# Mutating a nanobody against a tomato K-box protein

The target is a K-box domain-containing protein from Solanum chilense, possibly just one domain of it.

Target sequence: MDPATTERLSQINQRILNVENERRERQQKLHAFLEHVPAVFPELVEQRIQQLLNQIQTLEEEGRTLSRDKEDLIVRMAFRIRGGNN

Starting nanobody, numbered sequentially like the target: QVQLQESGGGLVQAGGSLRLSCAASGRTSSIYTMGWFRQAPGKEREFVATILWDGGYTYYTDSVKGRFTISRDNAKNTVYLQMNSLKPDDTAVYYCAANVGYPFRLTRPEGIDYWGQGTQVTVSS

Predicted complex (target, then binder):
């Protein structure tokens, strides 16, 4: 495996870990909010829930994209190996 | 008063699926949220999923996310839990939960206004 491909895999793996950590943090914040929903107007509660859910969804979508990018890179490497490494 | 009745539990092999139902009766127009908790033998009742208001928002504990889907039929006052890719660790009595008040506490058993009687889900390896 050439050094450039190895570095790209490492960068993708690191980004996957970072995205999952950020997602988990938002999940924990939402969980804590739902344990003790404040006595405020329902519209403010809905806004906070929607904000956190949107952030989680965005991070989940980024994670799926990174996973697809990683698999695509692995497949391209497999074709190069099968085609003969002279 | 609100009464909750669960159905759909049973025995299933790991990797399999089950669909739980919870029908609400009584003063159902006062229900703000419905959800599911579960209790494995020797463990405390733990939060699984909730659906808020008329189904606009859903929230799941991390261990079931991507495998379980909560949904609501408002016309029938019925909540469903579709459980896919079941694991032995999902073995528990599943309880339907409902809240009629605001503000509410959704993810702790102490915050729940009404409980169903529970339905057993057993996942064999």
């Amino acid at each position: 495996m050439d050094p450039a491909t190895t570095e790209r895999l490492s960068q993708i793996n690191q980004r996957i870990l970072n995205v999952e950590n950020e997602r988990r943090e938002r999940q924990q914040k939402l969980h804590a909010f739902l344990e003790h929903v404040p006595a405020v107007f329902p519209e403010l509660v809905e806004q906070r829930i929607q904000q956190l859910l949107n952030q989680i969804q965005t991070l989940e979508e980024e994670g799926r994209t990174l996973s697809r990018d990683k698999e695509d890179l692995i497949v391209r490497m497999a074709f190069r190996i099968r085609g003969g490494n002279n | 008063q609100v009464q909750l009745q669960e159905s759909g539990g049973g025995l299933v092999q790991a990797g399999g699926s089950l669909r739980l139902s919870c029908a609400a009766s009584g003063r159902t127009s006062s229900i703000y949220t419905m959800g599911w908790f579960r209790q494995a033998p020797g463990k405390e009742r733990e939060f699984v999923a909730t659906i808020l208001w008329d189904g606009g928002y859903t929230y799941y504990t991390d261990s079931v996310k991507g495998r379980f889907t909560i949904s609501r039929d408002n016309a029938k006052n019925t909540v469903y839990l579709q459980m896919n890719s079941l694991k032995p660790d999902d073995t528990a009595v599943y309880y339907c939960a409902a809240n009629v008040g605001y503000p509410f506490r959704l993810t702790r058993p102490e915050g729940i206004d009404y409980w169903g009687q529970g339905t057993q889900v057993t996942v064999s390896s």

Every structure and binding effect here was computed, and none was measured.

## T58→V/R105→S

In the starting binder, T58 in CDR2 grazed target L53, while R105 in CDR3 lay against target E35 and hydrogen-bonded to its backbone. This variant was predicted to bind far worse. No reliable pose emerged, leaving no contacts to explain why, and the start remained the incumbent.

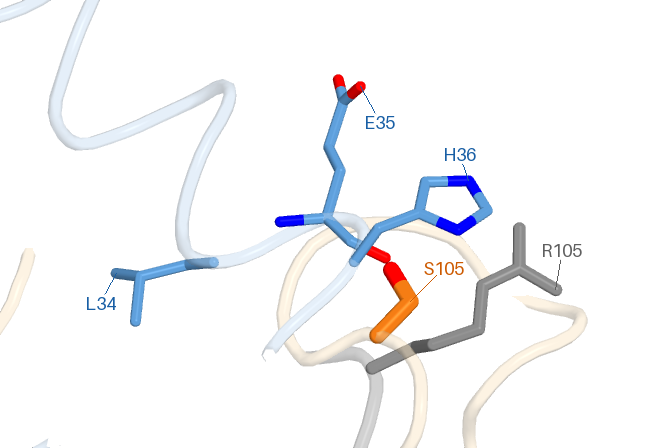
R105→S overlaid on the earlier pose near target L34, E35 and H36, with the old side chain gray, the new one orange and target residues blue. Dashes in these pictures mark polar contacts in a single prediction; the discussion ignores those that don't recur across predictions.

## Y57→M/T107→V

Binder Y57 covered target E46, I49, Q50 and L53 and hydrogen-bonded to Q50; binder T107 touched target H31. The pair was predicted to bind better and became the incumbent. Methionine kept those neighbors without the hydrogen bond, valine added target L34 and E35, and nearby CDR3 contacts shifted. Nonpolar side chains may suit both spots, though we cannot divide the credit.

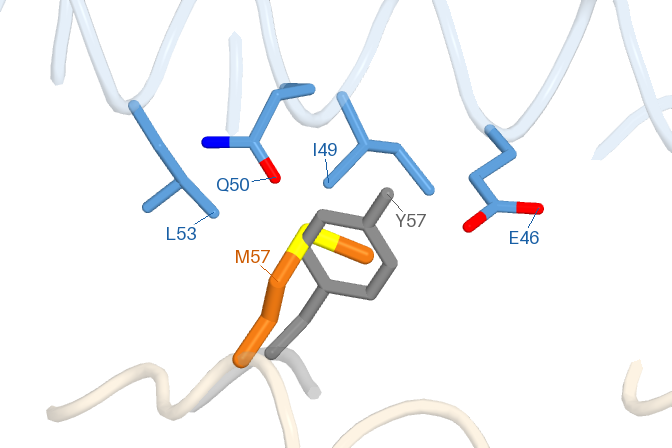
Y57→M beside target E46, I49, Q50 and L53.

## Y59→K/L106→V

Binder Y59 hydrogen-bonded to target Q27 and H31 and also rested on L30 and L34. Binder L106 met target L34 through both packing and a backbone hydrogen bond. Predicted binding was far worse, with no dependable pose. Lysine probably could not replace a ring that supplied both broad packing and polar contacts.

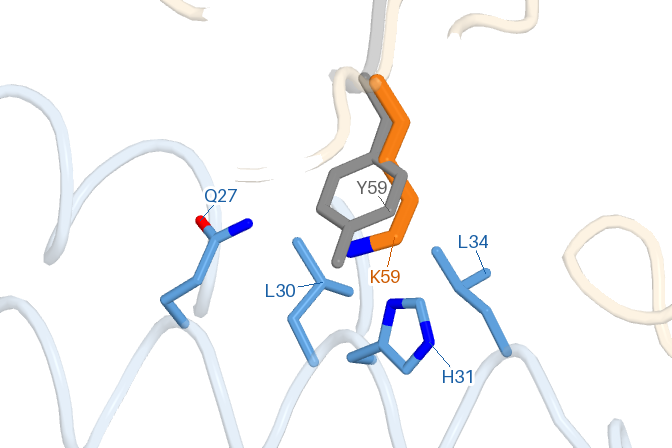
Y59→K overlaid on the earlier pose, with target Q27, L30, H31 and L34.

## P103→K/V107→A

In the incumbent's CDR3, P103 brushed target V37, and V107 sat against target H31, L34 and E35. The variant was predicted to bind worse. It docked differently, with A107 against target P42 and E43 and making a backbone hydrogen bond to E46, while K103 skimmed Q50. Losing valine's bulk or proline's rigidity could have unsettled the original arrangement.

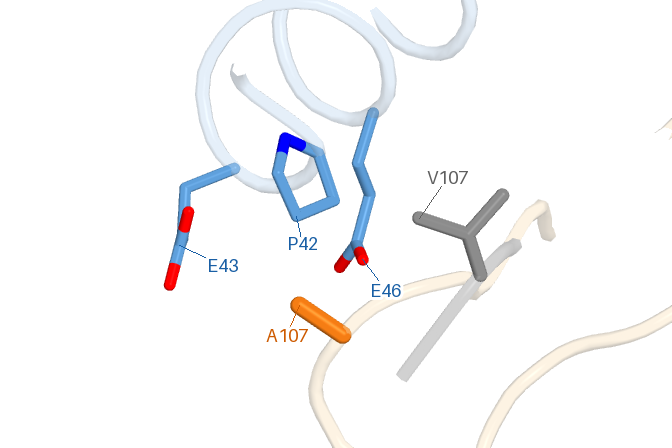
V107→A near target P42, E43 and E46, with the old binder overlaid on the new pose.

## L52→G/Y102→N

Binder L52 made only glancing contact with target I49, whereas binder Y102 lay across target V37, P42 and V45. The prediction was for far worse binding, and no convincing pose was found. Asparagine is a poor chemical match for that nonpolar patch, and glycine may also have loosened CDR2.

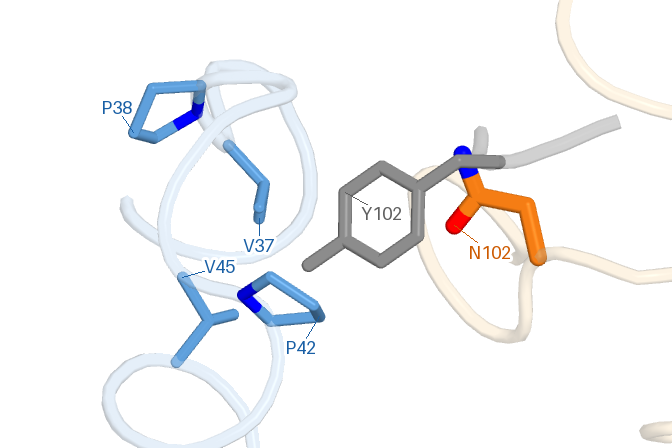
Y102→N with target V37, P38, P42 and V45.

## V107→L

Here we return to binder V107, nestled against target H31, L34 and E35. Leucine was predicted to bind worse. It touched the same residues, but neighboring binder L106 lost its packing against target L34. The larger side chain may have crowded the loop, so valine stayed.

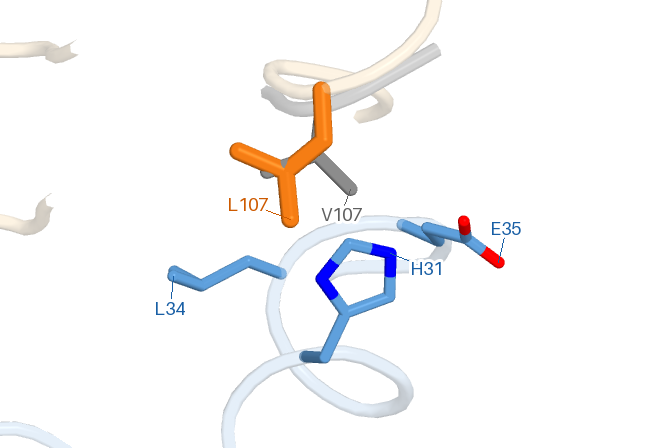
V107→L beside target H31, L34 and E35.

## Y102→S/R105→Q

Binder Y102 covered target V37, P42 and V45, and binder R105 leaned on target E35. With both replaced, the nanobody was predicted to bind far worse and had no trustworthy pose. As with asparagine, a small polar residue at 102 probably left the nonpolar patch uncovered, though glutamine's share is unknown.

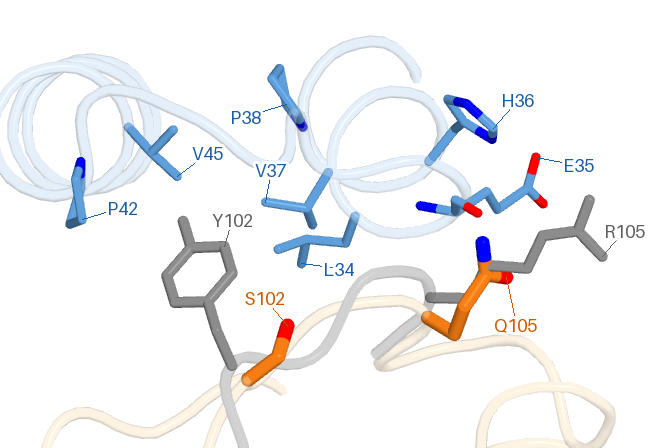
Y102→S/R105→Q overlaid on the earlier pose, along target L34 to P38, P42 and V45.

## Y102→M

This time binder Y102, on target V37, P42 and V45, changed alone. Methionine was predicted to bind better and was carried forward. It held on to both valines, and binder Y32 in CDR1 gained a hydrogen bond to target E46. The patch apparently called for a sizable hydrophobic side chain, with no need for a ring.

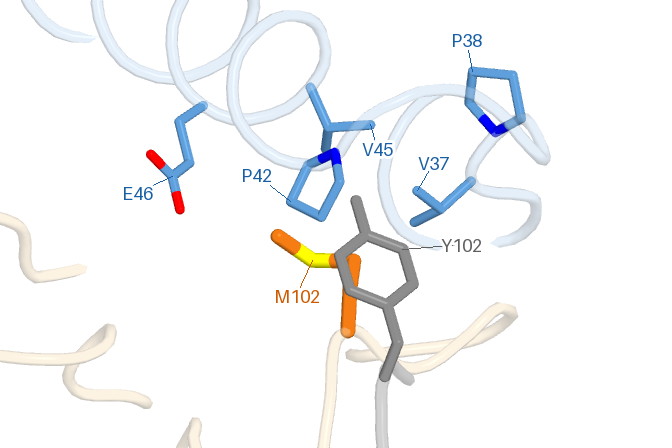
Y102→M among target V37, P38, P42, V45 and E46.

## D54→K/R105→S

Binder D54 in CDR2 had no lasting contact with the target, and binder R105 rested against target E35. This combination was predicted to bind better, making it the incumbent. S105 hydrogen-bonded to the backbone of target L34 and E35, and binder L52 reached target E46, although binder K65 lost a hydrogen bond to target Q27.

Serine's short reach may suit that helix end. K54 still made no steady contact, but its charge might complement the acidic surface. Neither mutation was tested alone, and recall that R105→S was also in the first, much poorer variant.

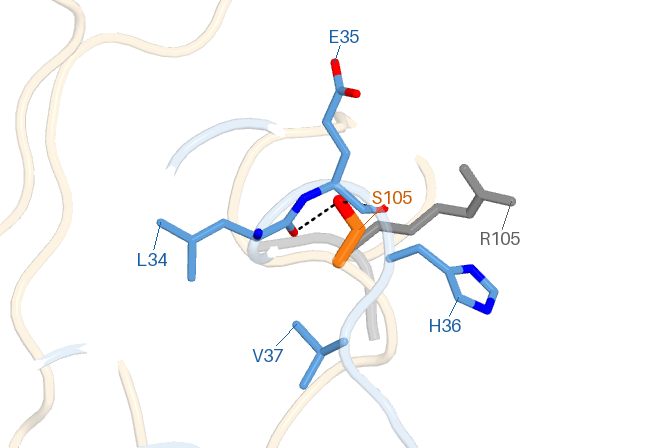
R105→S beside target L34, E35, H36 and V37.

## P103→M

Binder P103 only skimmed target V37. Replacing it with methionine was predicted to make binding far worse, and the incumbent stood. M103 added no real contact, while binder M102 lost target V37. Proline restricts the backbone, so its job may have been to position its neighbor.

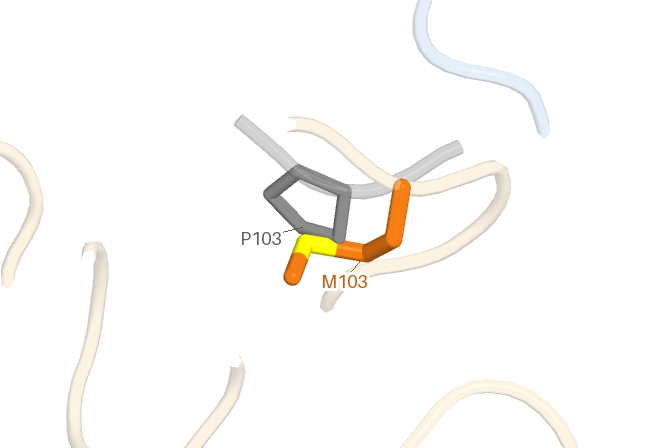
P103→M, with no target residue close enough to draw.

## M57→K/S105→M

Binder M57 now lay on target E46, I49 and Q50, and binder S105 bonded to the backbone of target L34 and E35. The variant was predicted to bind far worse, without a credible pose. It put a charge next to target I49 and removed serine's hydroxyl, and either could have been costly.

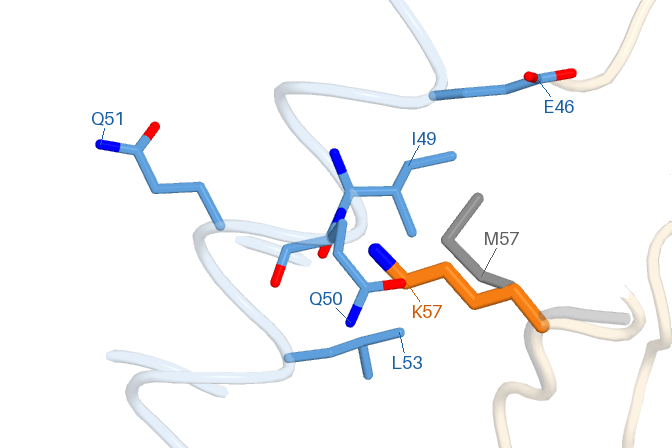
M57→K overlaid on the earlier pose, with target E46, I49, Q50, Q51 and L53.

## L52→K/R108→N

Binder L52 touched target E46, and binder R108 in CDR3 hydrogen-bonded to the backbone of target E35. Far worse binding was predicted for this pair. Notice that K52 did form a salt bridge with E46. However, N108 had no steady contact, and binder M57 lost target E46 and Q50, losses that seemingly outweighed the new charge pair.

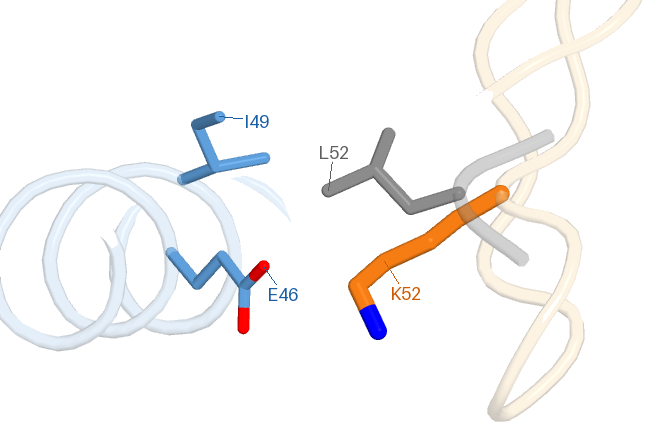
L52→K beside target E46 and I49.

## P103→V

Binder P103, at the fringe of target V37, was next exchanged for valine. This was predicted to bind worse. Valine hardly reached V37 either, while binder M102 lost that residue and binder M57 lost target I49. Every replacement of this proline had now fared worse, consistent with a role in shaping the loop.

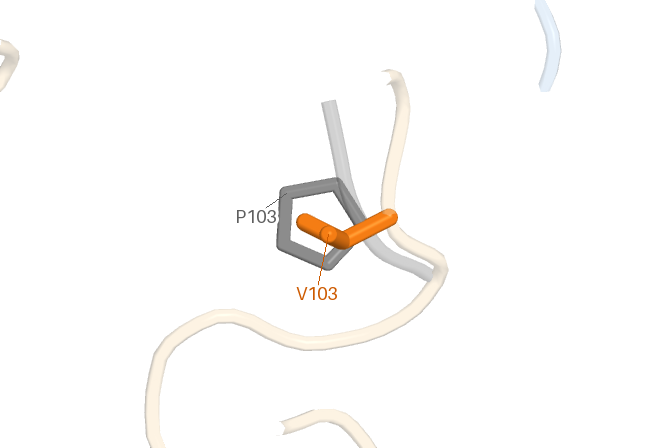
P103→V, with no target residue near enough to show.

## M57→F/L106→V

Binder M57 contacted target E46, I49 and Q50, while binder L106 packed and backbone-bonded with target L34. Together, the mutations were predicted to bind worse and were dropped. V106 preserved both interactions, but F57 traded target I49 for L53. Binder L52 also lost target E46, and binder D62 exchanged its salt bridge with target R23 for a hydrogen bond to Q27.

A rigid ring may fit less well than methionine. And since V106 allowed a pose here, suspicion for the earlier Y59→K/L106→V result falls more on lysine.

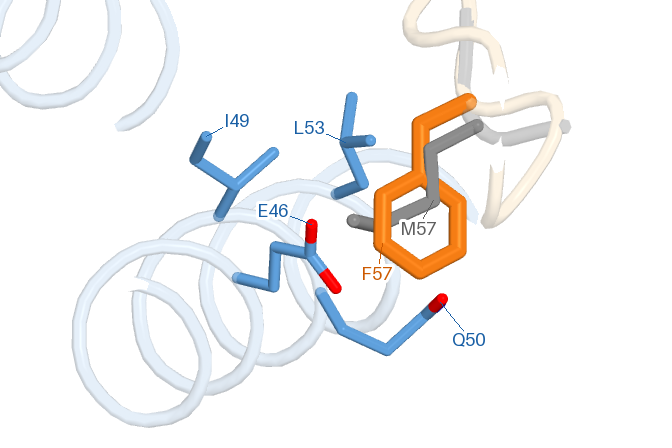
M57→F beside target E46, I49, Q50 and L53.

## Y59→R/S105→A

Binder Y59 hydrogen-bonded to target Q27 and H31 while covering L30 and L34; binder S105 bonded to the backbone of target L34 and E35. The variant was predicted to bind far worse and found no reliable pose. Arginine may have matched tyrosine's nonpolar neighbors poorly, and alanine offered no hydroxyl.

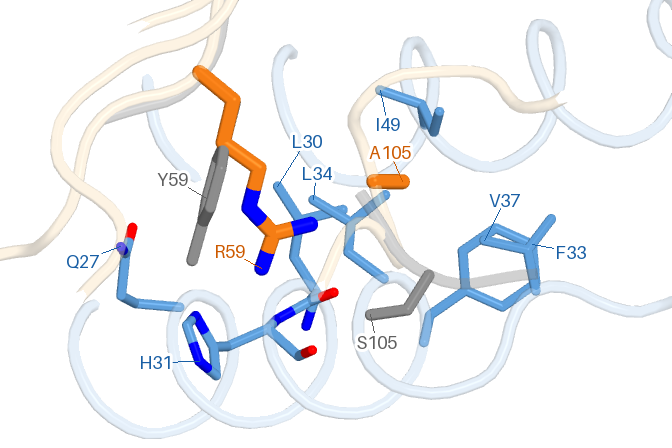
Y59→R/S105→A overlaid on the earlier pose, with target Q27, L30, H31, F33, L34, V37 and I49.

## T58→M/Y59→L

Binder T58 brushed target L53, next to binder Y59 with its contacts to target Q27, L30, H31 and L34. Predicted binding again came out far worse, with no dependable pose. Leucine is hydrophobic but lacks tyrosine's ring and hydroxyl, suggesting that greasiness alone was insufficient, although M58 may have contributed.

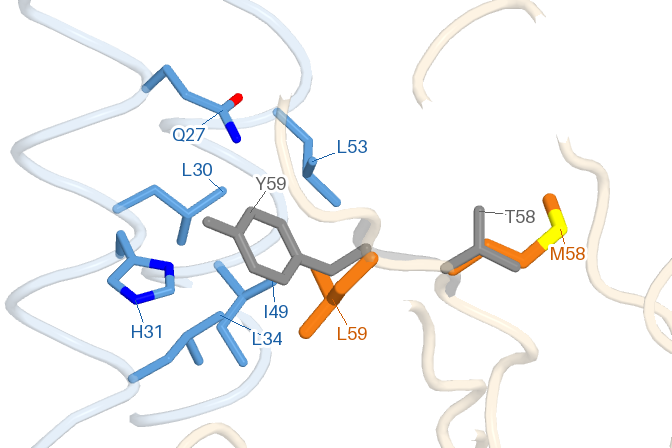
T58→M/Y59→L overlaid on the earlier pose, with target Q27, L30, H31, L34, I49 and L53.

## L52→W/T58→V

Binder L52 rested on target E46, and binder T58 grazed target L53. This variant was predicted to bind better and took over as incumbent. W52 spanned target E46 and I49, V58 still only grazed L53, and binder K65 regained its hydrogen bond to target Q27.

Tryptophan's broad face plausibly helped, but it was not tested alone. Both T58→V and R105→S were now in the incumbent, so their poor showing together at the start may have depended on the surrounding residues.

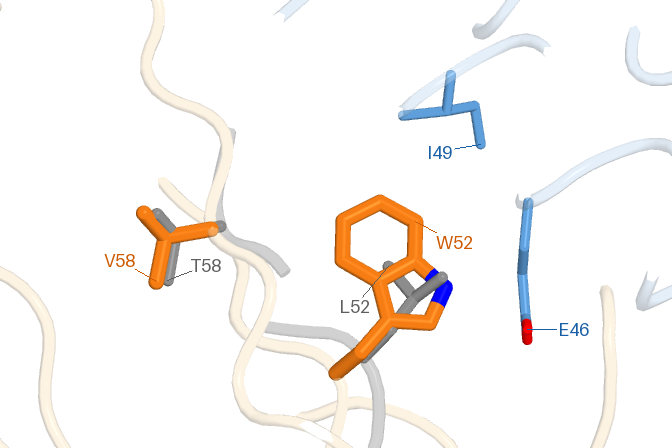
L52→W/T58→V with target E46 and I49.

## The resulting design and what this target favors

The best design carried L52→W/D54→K/Y57→M/T58→V/Y102→M/R105→S/T107→V. It was predicted to bind far better than the start, with a confidently modelled interface.

Final sequence: QVQLQESGGGLVQAGGSLRLSCAASGRTSSIYTMGWFRQAPGKEREFVATIWWKGGMVYYTDSVKGRFTISRDNAKNTVYLQMNSLKPDDTAVYYCAANVGMPFSLVRPEGIDYWGQGTQVTVSS

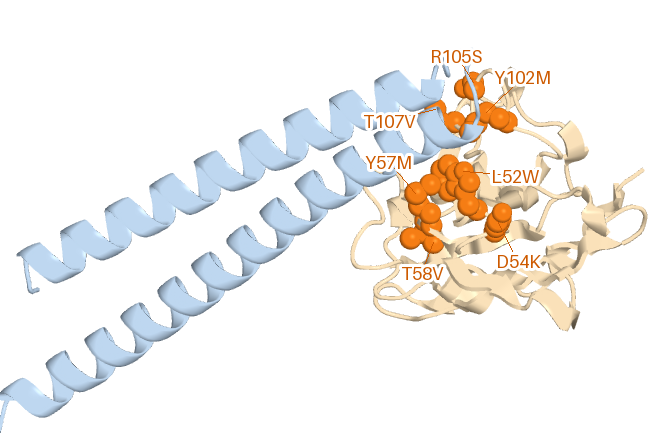
The whole final complex, with the target pale blue, the binder pale orange and side chains that differ from the start as orange spheres.

So what should we take away? In CDR2, the predictions favor tyrosine at binder position 59, combining hydrogen bonds to target Q27 and H31 with packing on L30 and L34. They also favor a broad tryptophan at 52 and a flexible methionine at 57 over the target helix around E46 and I49. All of this evidence comes from paired mutations. Alongside, binder framework residues D62 and K65 form salt bridges with target R23 and E60, though neither was varied.

In CDR3, the clearest preferences come from single mutations: methionine at 102 for the target's V37, P42 and V45 patch, proline at 103, and compact valine over leucine at 107. Less directly, the predictions favor serine at 105 and arginine at 108 beside target E35, with binder L106 bonding to the backbone of L34.

They argue against replacing binder Y59 or P103, putting small polar residues at 102, or placing lysine at 52 or 57, even with target E46 so close.